Our target was a DUF2917 domain-containing protein from Xanthomonadales, possibly a single domain of the full protein.

The target sequence: MGLSDAPIASRAKGTISGWEPGTEFSLENGQVWKVLKGKLRLDSPRESPEIRVVPGIAGRWFLEVDPELPKARVYRID

The starting nanobody, numbered sequentially along its chain: QVQLQESGGGLVQPGGSLRLSCTASESILSFDSVGWYRQISGKERELVARIIIGDDFADYSDSVKGRFTITRDNTKNTVYLQMNSLKRGDTAVYYCNAARFTPASANKIWGQGTQVTVSS

Here is the predicted structure of the unmutated complex.
Amino acid sequence: MGLSDAPIASRAKGTISGWEPGTEFSLENGQVWKVLKGKLRLDSPRESPEIRVVPGIAGRWFLEVDPELPKARVYRID
Amino acid sequence: QVQLQESGGGLVQPGGSLRLSCTASESILSFDSVGWYRQISGKERELVARIIIGDDFADYSDSVKGRFTITRDNTKNTVYLQMNSLKRGDTAVYYCNAARFTPASANKIWGQGTQVTVSS
Repeated sequence: MGLSDAPIASRAKGTISGWEPGTEFSLENGQVWKVLKGKLRLDSPRESPEIRVVPGIAGRWFLEVDPELPKARVYRID
Repeated sequence: QVQLQESGGGLVQPGGSLRLSCTASESILSFDSVGWYRQISGKERELVARIIIGDDFADYSDSVKGRFTITRDNTKNTVYLQMNSLKRGDTAVYYCNAARFTPASANKIWGQGTQVTVSS
């Protein structure tokens, strides 16, 4: 992926109950992101949630399902 | 126009080894990922292994973990797939792939494919 300062906002397809390394997030914008690091179980499933993929340091990307919860480190695979 | 040239396919017995090579016409560091997919006859093309360039991370399908190793030589713009302990189920056309992403699109480049046949 080229360098970008801007977060990417989209709805996720389907239900998110959590994630772990290897989890794939298919987004309505056509992008697919895969979890490199991070594991989280949500206390309740989120149906087609609005999510953000945000840039971090050193060219890393993080997927945010909820701004108050830890993010998943992700890479794009579509 | 970027081109990918594969080599190293062939006929091998079960339990044998092959090494595939894929040379790009430009620096592989310019891509977000480089790797290998395969198409088993009658099935859709599937991931085998890829290097996520920015993370320096090798992503393997479960079916090849522990048997296949993807590596690269940046000075030769070449990606290698070492295939050990080959099984009849690994018979497929193997395609080199490179991907470059923008927010709006994915630009994917494919090689022509190389046949790997595992048979006694």

Every structure and every effect of a mutation described here was predicted by a model, and none was measured.

We began with D55W, and per the model, binding fell sharply. In the starting design, D55 in the nanobody's CDR2 lay against the target's L36 and formed a salt bridge with its R73. Tryptophan has no charge to offer that arginine and needs far more room, which may be why the model could not place this mutant reliably.

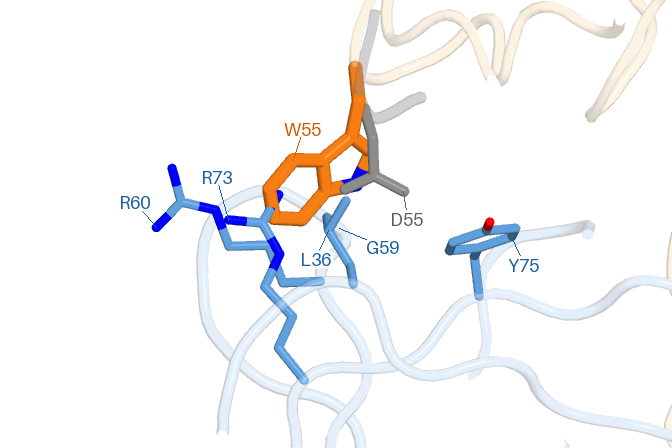
D55W overlaid on the parent's pose near target L36, R73 and Y75, with the old side chain in gray, the new one in orange and the target's residues in blue. These views use one predicted model apiece and draw its polar contacts as dashes; the text goes by what most predictions agree on, which may be fewer bonds.

When I52V/A106K was compared with the parent sequence, its predicted binding was judged far worse. I52 in CDR2 had rested against the target's Y75, while A106 in CDR3 only grazed the target's R76 and D78. The mutant had no dependable pose. Valine may have fallen short of the tyrosine, or lysine may have been unwelcome beside the arginine, but we could not separate the two.

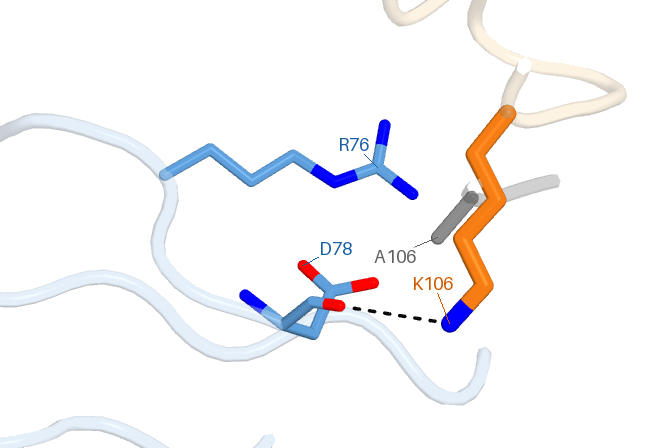
A106K beside target R76 and D78.

I52F was likely a major setback, and the model could not settle on a complex. Phenylalanine is hydrophobic like isoleucine, so hydrophobicity alone was evidently not enough. The space beside the target's Y75 probably called for a particular shape, which a broad, flat ring did not supply.

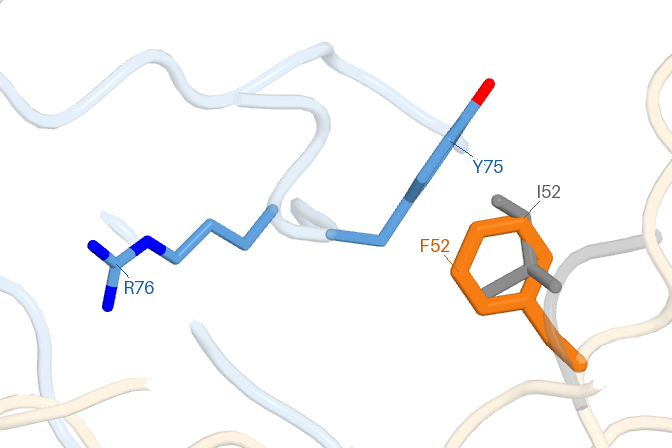
I52F with target Y75 and R76.

The sequence containing T102S was predicted to bind about as tightly as the parent. This CDR3 residue hydrogen-bonded to the target's R76 through its own backbone, and serine did the same. Threonine's extra methyl group apparently mattered little, and we stayed with the starting sequence.

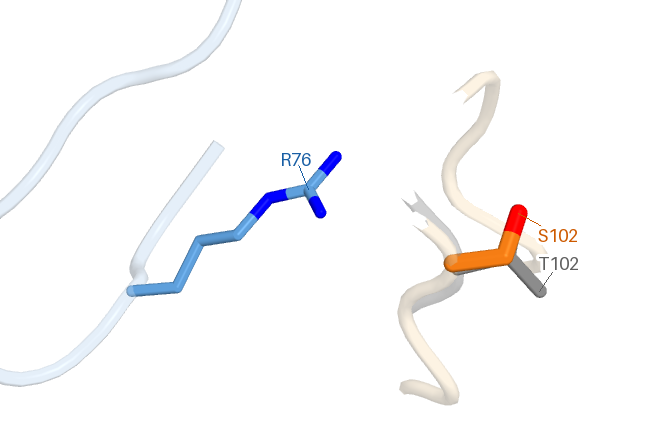
T102S next to target R76.

With I52R/F101L, modelled binding moved downward. The mutations put a long, charged side chain where isoleucine had met the target's Y75, and removed a CDR3 ring that had lain across the target's M1, R76, I77 and D78. Either could have cost us nonpolar contact, though the pose was too uncertain to tell.

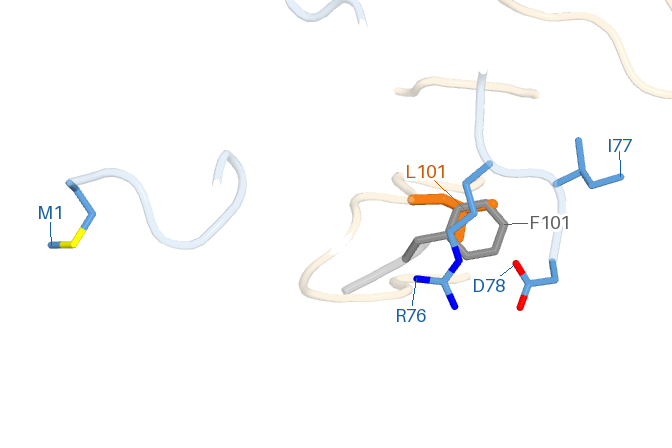
F101L among target M1, R76, I77 and D78.

For F57Q, the model judged binding far worse and offered no reliable arrangement of the two chains. F57 in CDR2 had covered the target's L36 and Y75, both on strands. A flexible, polar glutamine is presumably a poor cover for a leucine and an aromatic ring.

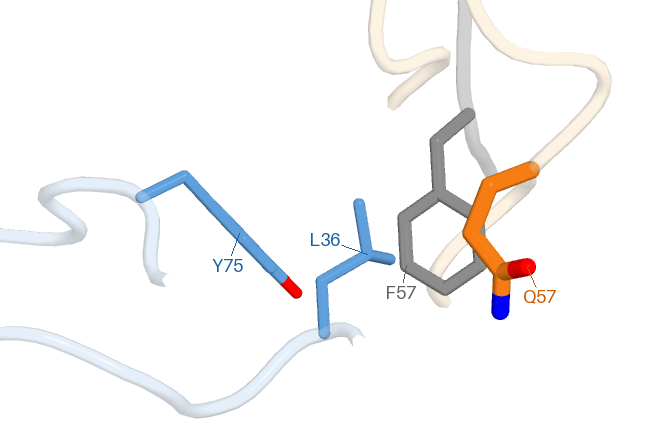
F57Q near target L36 and Y75.

I52Q/F101L was likely a large step backward, again without a trustworthy pose. It differed from I52R/F101L only at position 52, so glutamine seemed even less acceptable than arginine near the target's Y75. We never saw F101L alone, and its share of the loss remained unknown.

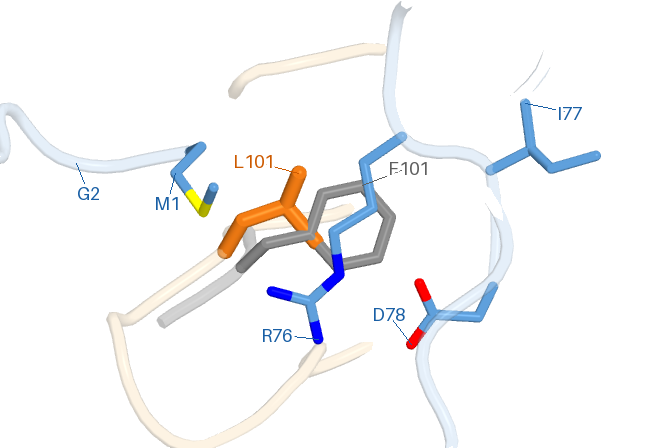
F101L overlaid on the parent's pose, with target M1, G2, R76, I77 and D78.

The D32N/F101Y mutant bound with essentially unchanged tightness in the prediction. D32 in CDR1 had hydrogen-bonded to the backbone of the target's M1, whereas asparagine made no lasting contact. Y101 also let go of M1 but stayed against the target's R76, I77 and D78. This suggested that the target's N-terminus was dispensable. The parent sequence stayed as it was.

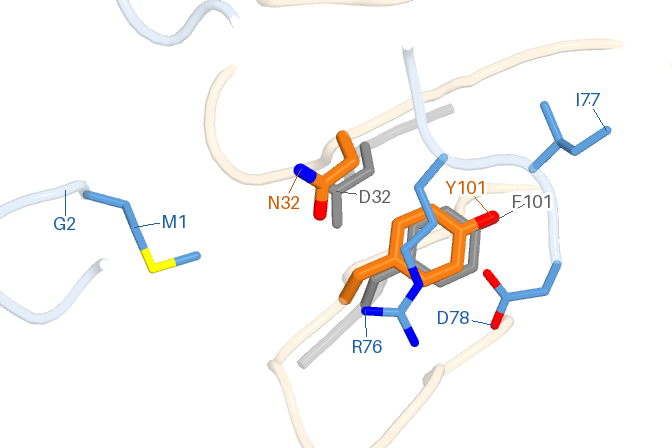
D32N/F101Y with target M1, R76, I77 and D78.

After T102D/P103M, computed binding dropped steeply. The backbones of these two CDR3 residues had hydrogen-bonded to the target's R76 and Q31, respectively. A new negative charge or a change in the loop's shape might have disturbed them, but with no credible pose, the contacts could not tell us.

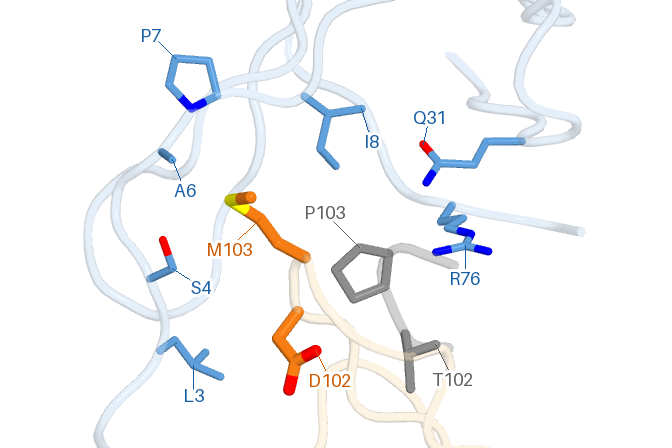
T102D/P103M near target A6, P7, I8, Q31 and R76.

Set against the parent, D55E/P103R was judged better in predicted binding. E55 preserved both the contact with the target's L36 and the salt bridge to its R73. R103 kept the backbone hydrogen bond to the target's Q31 and also reached the backbone of its loop residues A6 and P7. Arginine's long side chain is well suited to donating hydrogen bonds to exposed carbonyls, so that was a plausible source of the gain, although the longer acid may have helped too. This mutant became the parent sequence.

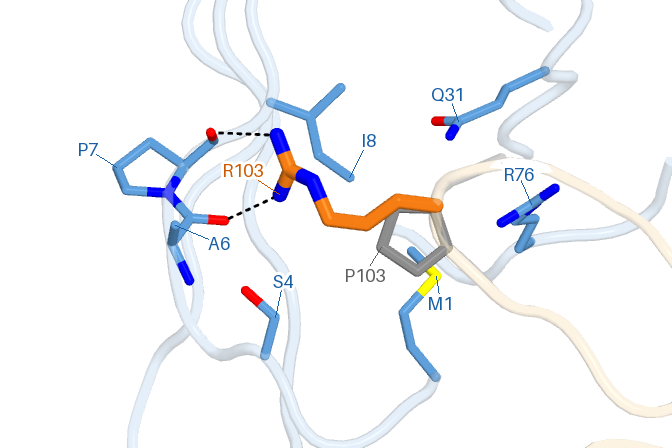
P103R with target A6, P7, I8 and Q31.

G54R/E55D was likely a setback. G54 in CDR2 had only brushed the target's A58, and arginine now leaned on the target's G59, while D55 still met its L36 and R73. Over in CDR3, however, the backbone hydrogen bonds from R103 to the target's Q31 and from S105 to its R76 disappeared. A bulky arginine might have shifted the whole nanobody, but the shorter acid could also have contributed.

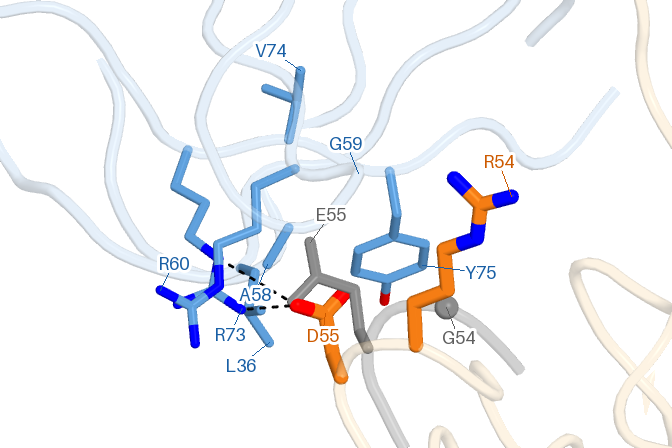
G54R/E55D with target L36, A58, G59 and R73.

The sequence containing R103Y/A106H was expected to bind more loosely. Y103 retained the backbone bond to the target's Q31 and settled against its I8, but gave up the hydrogen bonds to its A6 and P7. H106 gained hydrogen bonds with the target's D78, including its backbone. One reading was that these new contacts could not make up for the arginine.

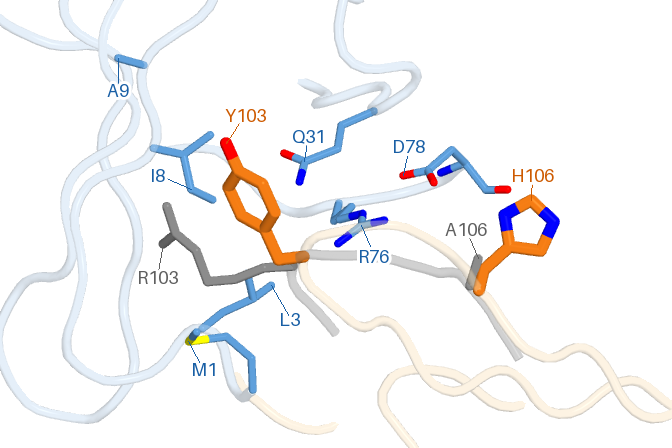
R103Y/A106H with target I8, Q31, R76 and D78.

With A106S alone, modelled binding moved neither up nor down. Serine added a hydrogen bond to the backbone of the target's D78, where alanine had made only glancing contact. Meanwhile, the nanobody's D59 stopped pressing against the target's Y75. The two effects may have cancelled, and the mutation was not kept at this point.

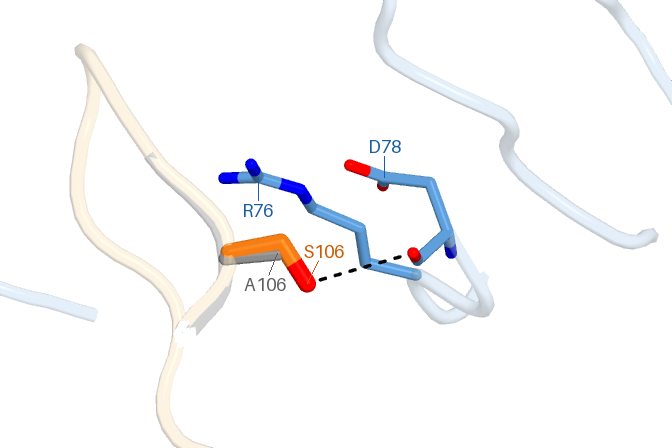
A106S beside target R76 and D78.

R50W was judged far worse than the parent in computed binding. R50 in CDR2 lay against the target's I77 and close to its K34, a pairing of like charges that looks unfavorable. Yet replacing it with tryptophan left the model unable to position the nanobody with confidence. Perhaps the rigid indole did not fit where a flexible arginine had.

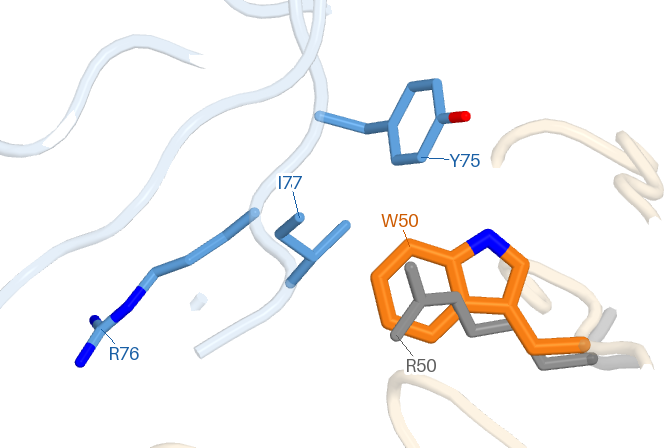
R50W overlaid on the parent's pose, with target Y75, R76 and I77.

G54A was likely an improvement. Where glycine had scarcely reached the target's A58, alanine sat against G59 in the same target loop. A glycine in the target leaves its backbone open to close approach, and a methyl group may have been just enough to fill the gap. Alanine may also have steadied CDR2. We carried it into the parent sequence.

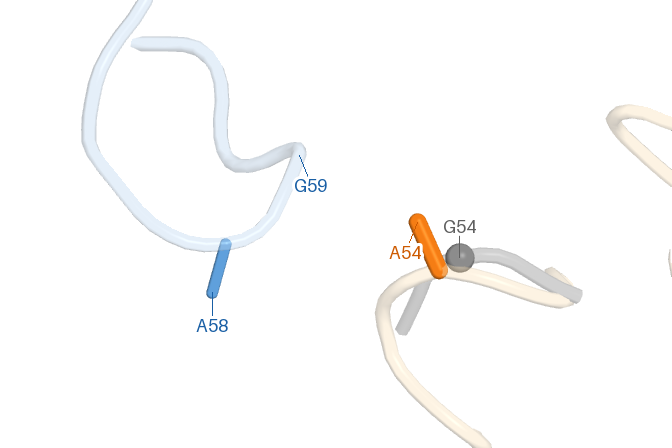
G54A next to target A58 and G59.

The F57L/F101Y mutant was predicted to hold the target more loosely. L57 still touched the target's L36 and Y75. Y101 stayed on the target's R76 and D78 and hydrogen-bonded to the D78 backbone, but left I77. Elsewhere, the nanobody's R50 moved away from the target's K34 and bonded to the I77 backbone, while its D59 lost the hydrogen bond to the target's Y75. Since F101Y had been tolerated alongside D32N, the smaller leucine was the likelier cause, though we had not isolated it.

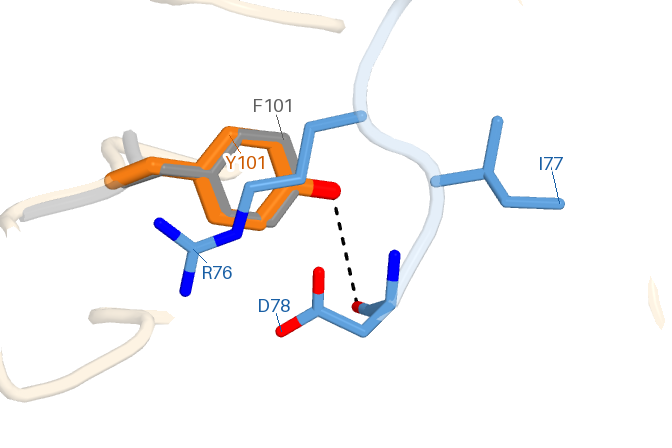
F101Y with target R76, I77 and D78.

Per the model, A54T/F57Y lowered binding. Threonine kept only a faint contact with the target's G59, so its branched side chain perhaps fitted less neatly than alanine. Y57 still lay on the target's L36 and Y75, but brought a polar hydroxyl to a largely nonpolar contact. Either mutation could have been responsible.

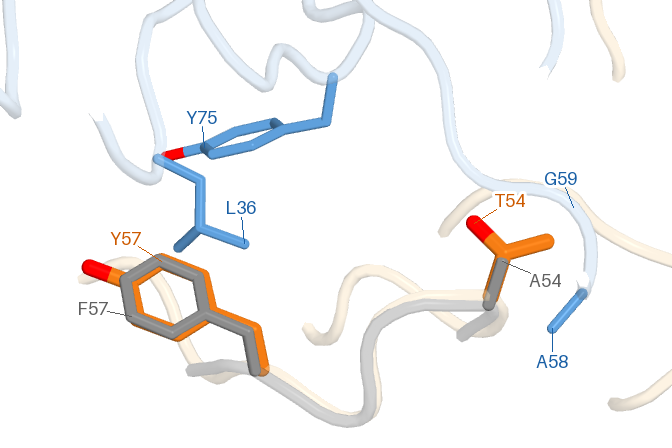
A54T/F57Y with target L36, A58, G59 and Y75.

Compared with the parent, A104D/A106S was judged better in modelled binding. S106 again hydrogen-bonded to the backbone of the target's D78, while CDR3 position 104 made no persistent contact as either alanine or aspartate. A106S had been neutral on an earlier parent, so the gain may have come from D104 or from the combination, and the contacts did not explain it. Both mutations entered the parent sequence.

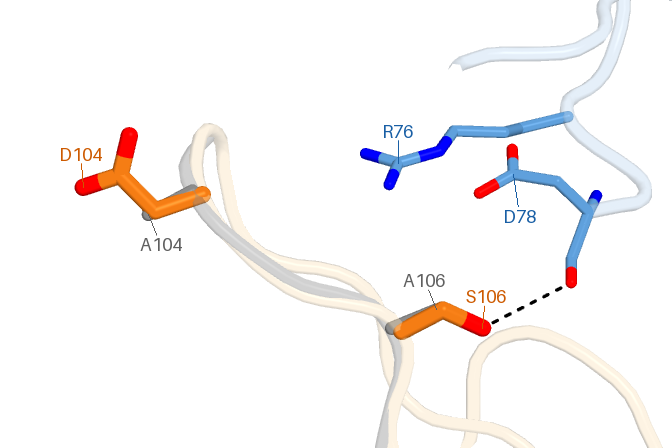
A104D/A106S near target R76 and D78.

F57M/D59M was likely a severe setback, and it gave no convincing pose. D59 in CDR2 had formed a salt bridge with the target's K34 and had both touched and hydrogen-bonded to its Y75. Methionine could not supply that charge, and the other mutation removed the ring covering the target's L36 and Y75. Both losses plausibly mattered.

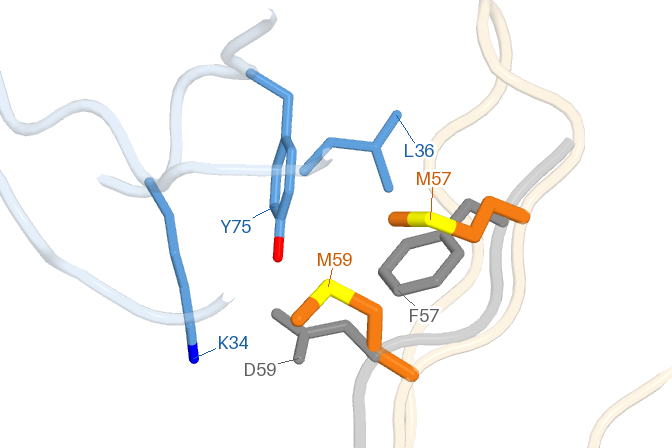
F57M/D59M with target K34, L36 and Y75.

The best design overall was therefore G54A/D55E/P103R/A104D/A106S. It had a confidently modelled interface and was predicted to bind far better than the starting nanobody.

Its sequence: QVQLQESGGGLVQPGGSLRLSCTASESILSFDSVGWYRQISGKERELVARIIIAEDFADYSDSVKGRFTITRDNTKNTVYLQMNSLKRGDTAVYYCNAARFTRDSSNKIWGQGTQVTVSS

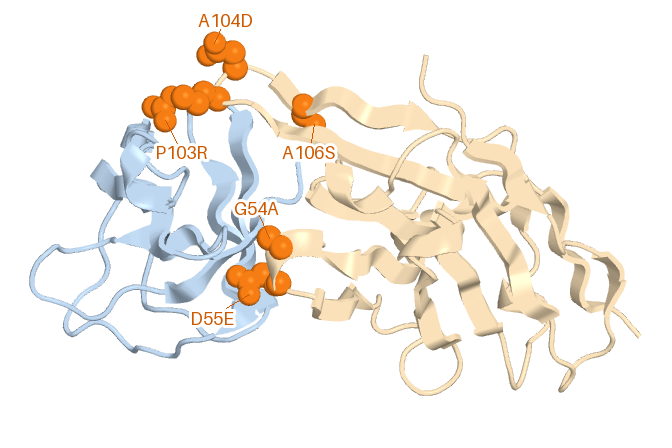
The whole final complex, with the target in pale blue, the nanobody in pale orange and the side chains that differ from the start as orange spheres.

So what did this target want from a binder? In CDR2, the predictions favored a closely fitted hydrophobic cover for the target's L36 and Y75, made from I52 and F57. Around it they favored acids, with E55 facing the target's R73 and D59 facing its K34 and Y75. They also preferred a small alanine at position 54 against the target's G59, and R50 over tryptophan beside the target's I77, despite the nearby like charge.

In CDR3, they favored an aromatic ring at position 101 over the target's R76 to D78, and backbone hydrogen bonds from positions 102 and 105 to the target's R76 and from 103 to its Q31. Threonine or serine served at 102. Arginine at 103 reached the target's A6 and P7 backbone and, in the final design, lay against its I8. S106 and K108 bonded to the backbone of the target's D78, and D104 came along with no direct contact.

The predictions argued most clearly against tryptophan at 50 or 55, phenylalanine at 52 and glutamine at 57. With less certainty, because the mutations came in pairs, they discouraged other replacements at 52 and 57, anything larger than alanine at 54, losing the acid at 59, and trading away the arginine at 103.